Scientist: How does a small binder grip a site where exposed loop backbone, hydroxyls and acidic groups surround a few greasy side chains? The target is a DUF4157 domain-containing protein from Methanosarcina, paired with a 67-residue minibinder.

Target: MLSFALRTGRILAKMLDICFLPKLMDLFWQTIKPGTRKLTTLEEQEARIVFGDSINYRQVRIDEHSLIAWTGAKIKNSSGMGVATFHTINFNKKIKTAAVNSDMKWLIHELAHVSQMEHIGSKYLIEAFYAQATEGYGYTPGEKPHFCDYNREQQASIAADYYSARISGNSTTLYEMYIGELQAGEF

Starting binder: QPQRLVVPAQDDARWREMMRRVAESAGAQGDIVVFALPDRDGRPYEIEVRDPAELDAGLAEYRRENQ

Colleague: It has to cover nonpolar surface without stranding polar groups. All structures and binding effects here come from computation, not measurement.

Scientist: The binder's loop residue Asp31 hydrogen-bonds to target Ser171 and Thr173. What does Asp31→Glu do?

Colleague: It is predicted to be tolerated, without gain, so Asp31 stays. Glutamate keeps both partners, suggesting that the loop accommodates either length.

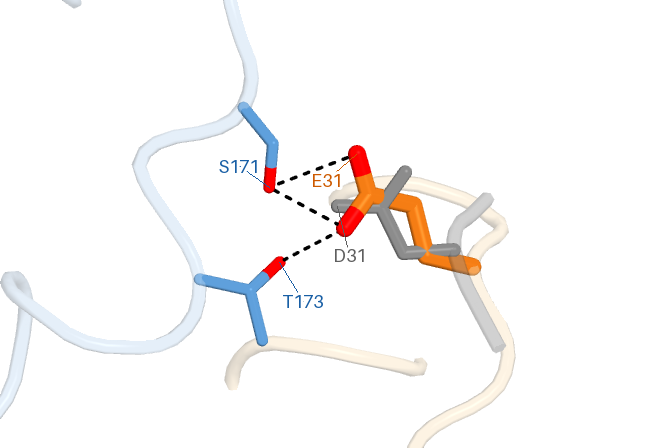
Asp31→Glu beside target Ser171 and Thr173, with the old side chain gray, the new one orange and target residues blue. Dashes in these pictures mark polar contacts in a single prediction; the text counts only contacts that most of the models share.

Scientist: Val22, in the binder's first helix, grazes target Thr173 and Leu174. What about Val22→Ile?

Colleague: It comes out behind in the prediction and is dropped. Isoleucine rests against Leu174, while contacts shift around binder Gln3, Leu5 and Val7. The extra carbon may disturb how the binder sits.

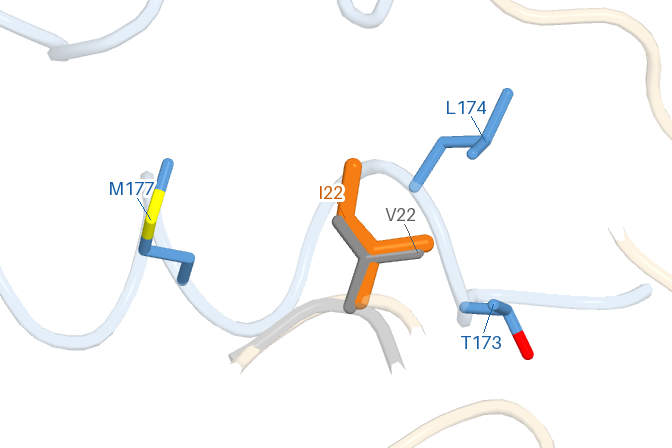
Val22→Ile with target Thr173, Leu174 and Met177.

Scientist: On the same helix, Ser25 lies against target Thr173 and Glu176. How does Ser25→Ala fare?

Colleague: It is predicted to strengthen binding and becomes the best design so far. Alanine keeps both contacts, and binder Leu5, Val7 and Trp15 find new ones, though Gln3 and Leu5 also lose some. Alanine probably helps by favoring the helix and sparing a hydroxyl from burial.

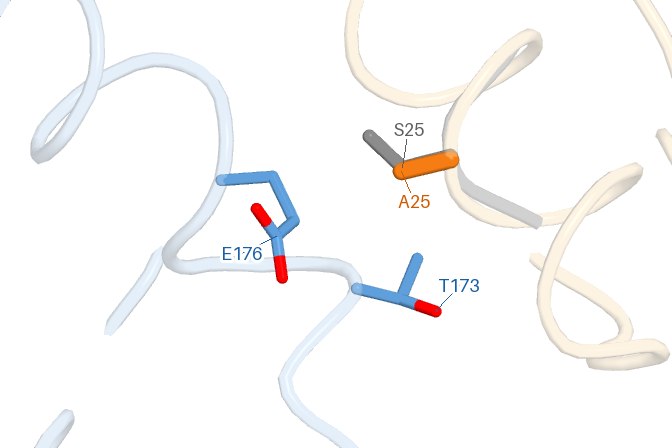
Ser25→Ala with target Thr173 and Glu176.

Scientist: With Ala25 in place, binder Val22 still skims target Thr173 and Leu174. What does Val22→Ile do here?

Colleague: The modelled interaction gets much weaker, so valine stays. Isoleucine meets Leu174, but a backbone hydrogen bond between binder Arg14 and target His146 disappears, perhaps because the helix is displaced.

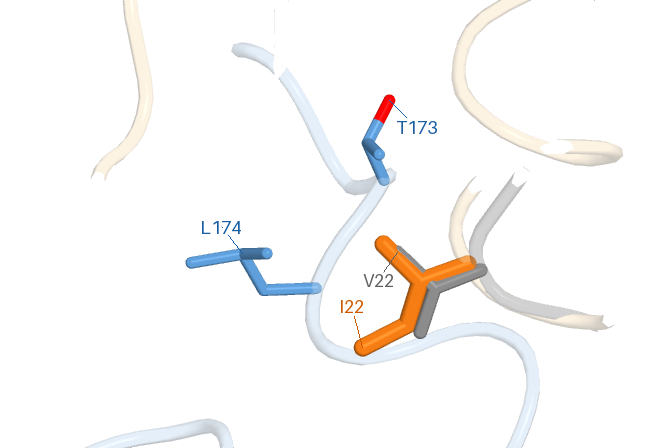
Val22→Ile in the Ala25 design, with target Thr173 and Leu174.

Scientist: Further along that helix, Ala28 has no consistent target contact. And Ala28→Arg?

Colleague: That is computed to be favorable and is carried forward. Arginine only brushes target Glu176, while binder Gln29 gains a hydrogen bond to that glutamate. Attraction between opposite charges may help even without tight contact.

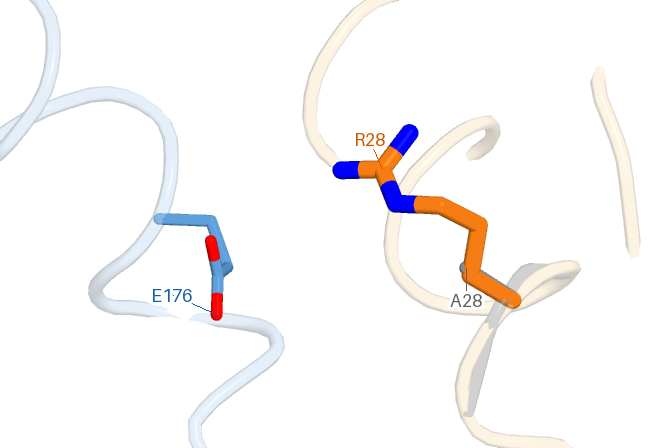
Ala28→Arg with target Glu176.

Scientist: Now the binder carries Ala25 and Arg28, with Val22 lightly touching target Thr173 and Leu174. How does Val22→Ile compare?

Colleague: It is predicted to be very damaging and is discarded. Isoleucine reaches Leu174, while binder Pro8 loses target Glu143. Across these backgrounds, a bulkier side chain seems to fit poorly despite making closer contact.

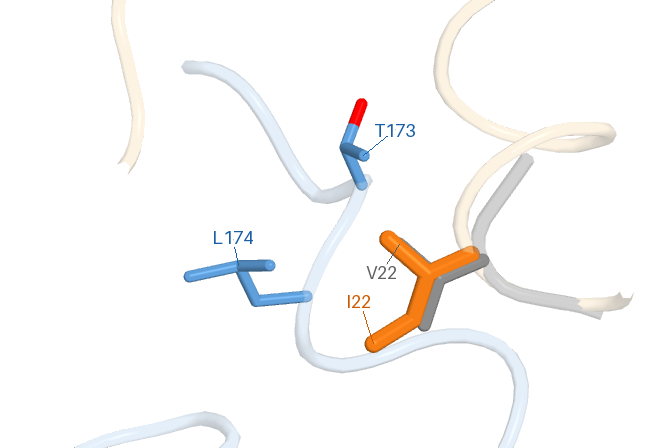
Val22→Ile in the Ala25 and Arg28 design, with target Thr173 and Leu174.

Scientist: The binder's helical Glu17 leans on target His146. What happens with Glu17→Asp?

Colleague: Predicted binding is essentially unchanged, and Glu17 remains. Aspartate keeps the histidine contact but sits near the like-charged target Glu181, while binder Val22 gains contact with target Met177. These effects may be small or may cancel.

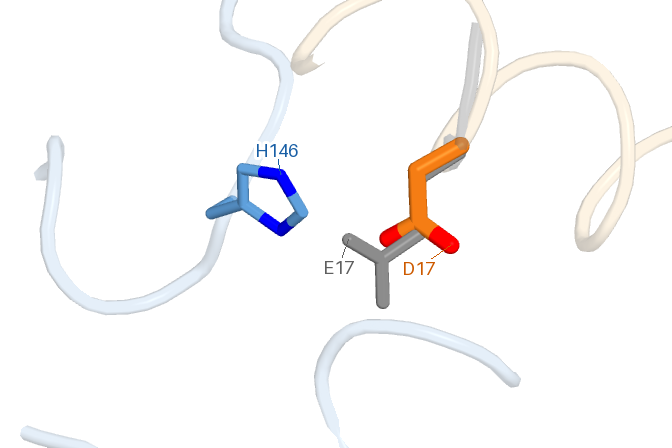
Glu17→Asp with target His146.

Scientist: Ala26, also on that helix, just reaches target Thr173. What of Ala26→Arg?

Colleague: The variant comes out far behind in the prediction, so alanine stays. Its placement on the target is too uncertain to read contacts from. Possibly arginine is too large for this spot.

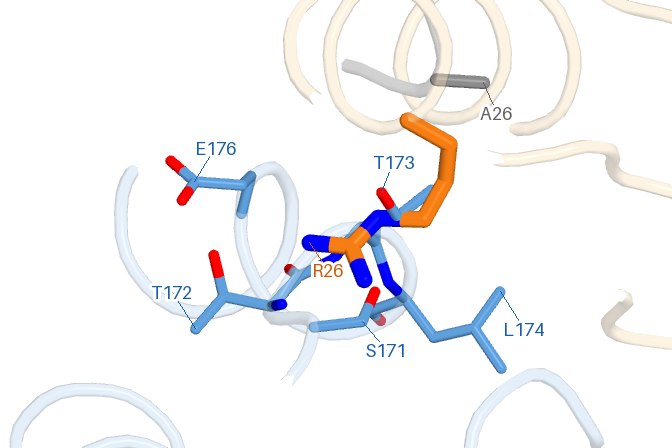
Ala26→Arg laid onto the earlier design's pose, with target Ser171, Thr172, Thr173, Leu174 and Glu176.

Scientist: The binder's helical Gln29 hydrogen-bonds to target Thr172, Thr173 and Glu176, including both threonines' backbone. What does Gln29→His do?

Colleague: It is computed to be neutral, and glutamine is retained. Histidine gives up the backbone bonds but still bonds to Thr172 and Glu176 and lies against Thr173. Binder Arg28 also gains a salt bridge to Glu176, which may compensate.

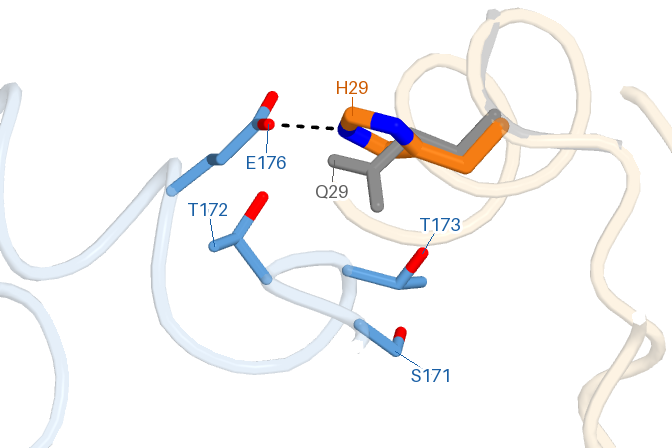
Gln29→His with target Ser171, Thr172, Thr173 and Glu176.

Scientist: Binder Ala25 sits against target Thr173 and Glu176. How about Ala25→Gly?

Colleague: That is predicted to weaken binding greatly, so Ala25 is kept. Glycine hardly reaches either residue. Losing the methyl probably costs both packing and helix stability, consistent with serine falling between the two.

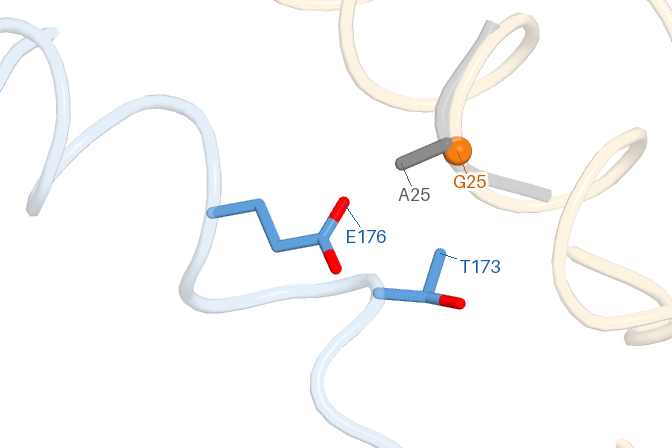
Ala25→Gly with target Thr173 and Glu176.

Scientist: Binder Arg28 makes glancing contact with target Glu176. What follows from Arg28→Gln?

Colleague: It comes out level in the prediction, leaving Arg28 in place. Glutamine has no lasting target contact, and binder Gln29 loses its bond to Glu176. So neither that bond nor positive charge seems to fully explain arginine's advantage over alanine.

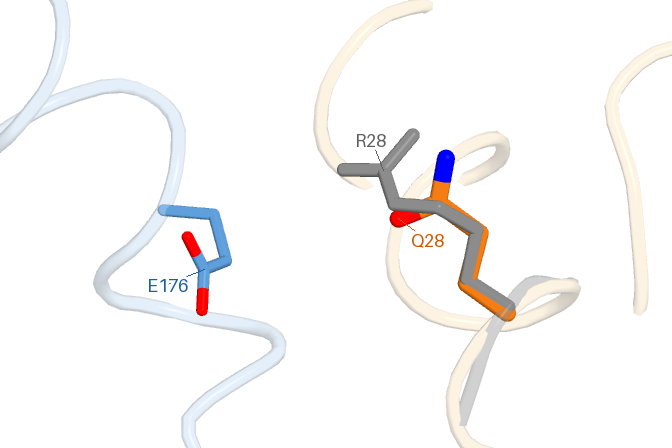
Arg28→Gln with target Glu176.

Scientist: Back at binder Glu17, against target His146, what does Glu17→Tyr give?

Colleague: The modelled interaction holds steady, and the change is not adopted. Tyrosine touches target His146 and Met177, binder Arg14 meets target Pro145, and binder Arg28 pairs with target Glu176. Added contacts bring no clear benefit, and position 17 appears permissive.

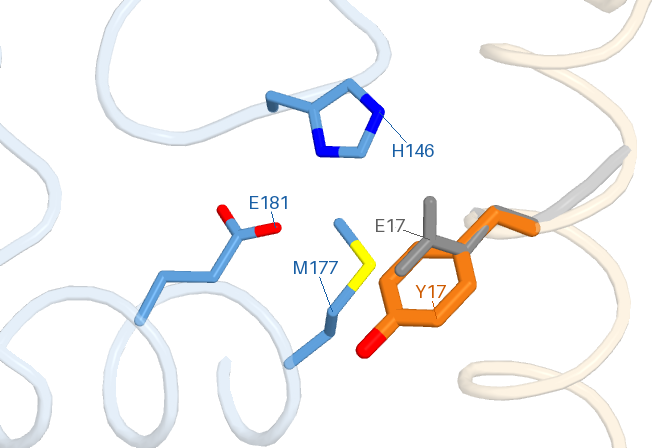
Glu17→Tyr with target His146, Met177 and Glu181.

Scientist: Binder Val22 sits at the edge of target Thr173 and Leu174. What about Val22→Asn?

Colleague: It is computed to be strongly unfavorable and is set aside. No reliable bound arrangement emerges, so the reason is a guess: a polar amide may be costly beside Leu174, and asparagine suits helices poorly.

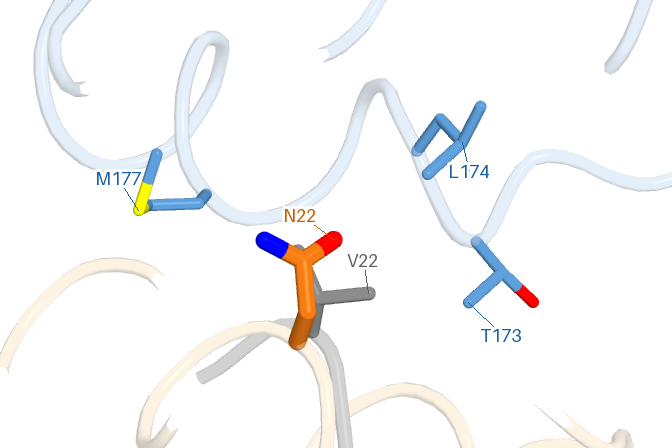
Val22→Asn with target Thr173, Leu174 and Met177.

Scientist: In a binder loop, Gln3 now only grazes target Ser171. How does Gln3→Asn fare?

Colleague: It is predicted to be advantageous and joins the best design so far. Asparagine touches Ser171 just as lightly, while binder Arg28 gains a salt bridge to target Glu176. That bridge also appears in neutral variants, so the contacts do not explain the gain.

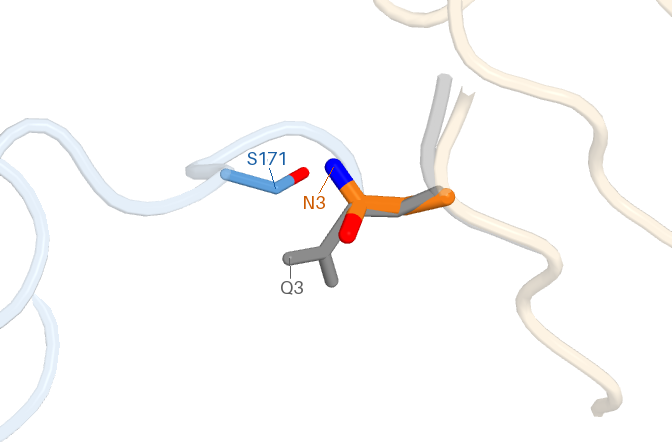
Gln3→Asn with target Ser171.

Scientist: The binder's helical Met18 nestles against target Gly142, Pro145 and Met177. What does Met18→Gln do?

Colleague: The modelled interaction gets weaker, so methionine stays. Glutamine still contacts Pro145 and Met177, and hydrogen-bonds to target Tyr178 and the backbone of Gly142 and Lys144. Those bonds probably fail to repay the cost of stripping water from an amide.

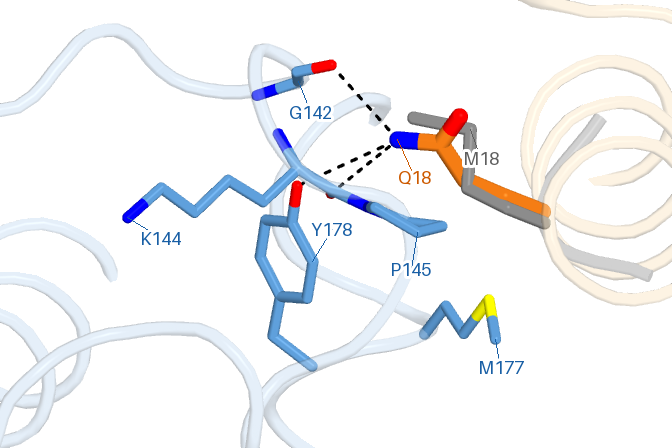
Met18→Gln with target Gly142, Lys144, Pro145, Met177 and Tyr178.

Scientist: Which design is best overall?

Colleague: Gln3→Asn + Ser25→Ala + Ala28→Arg, which comes out far ahead of the start in the prediction, with a confidently modelled interface.

Final binder: QPNRLVVPAQDDARWREMMRRVAEAAGRQGDIVVFALPDRDGRPYEIEVRDPAELDAGLAEYRRENQ

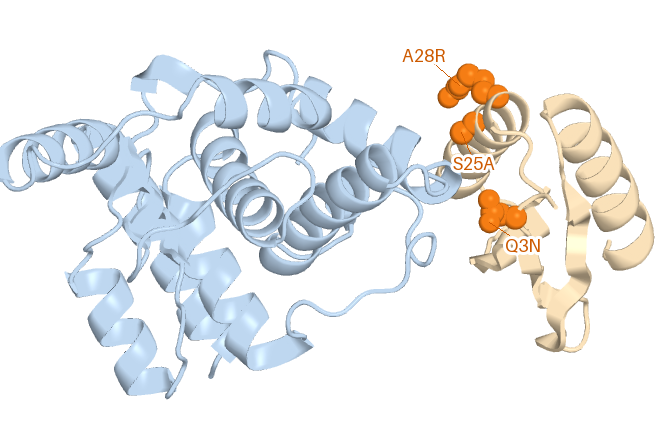
The final complex, with the target pale blue, the binder pale orange and side chains differing from the start as orange spheres.

Scientist: So what does this target want from a binder?

Colleague: The predictions favor nonpolar packing with polar contacts around it. Binder Met18 covers target Gly142, Pro145 and Met177, and does better than glutamine. Binder Trp15 lies along target Glu143 to Pro145, binder Leu5 and Val7 meet target Leu174, and binder Arg14 pairs with target Asp149, although no variant tests those positions.

Facing target Thr173 and Leu174, the predictions prefer compact, nonpolar side chains: valine at 22 and alanine at 25 and 26. Target Ser171, Thr172, Thr173 and Glu176 take polar partners: aspartate or glutamate at 31, and glutamine or histidine at 29. Arginine or glutamine suits 28, asparagine is favored at 3 for unclear reasons, and 17 accepts varied side chains. The changes to avoid are extra bulk at 22 or 26, glycine at 25, and amides at 18 or 22, all predicted to weaken binding even where they add contacts.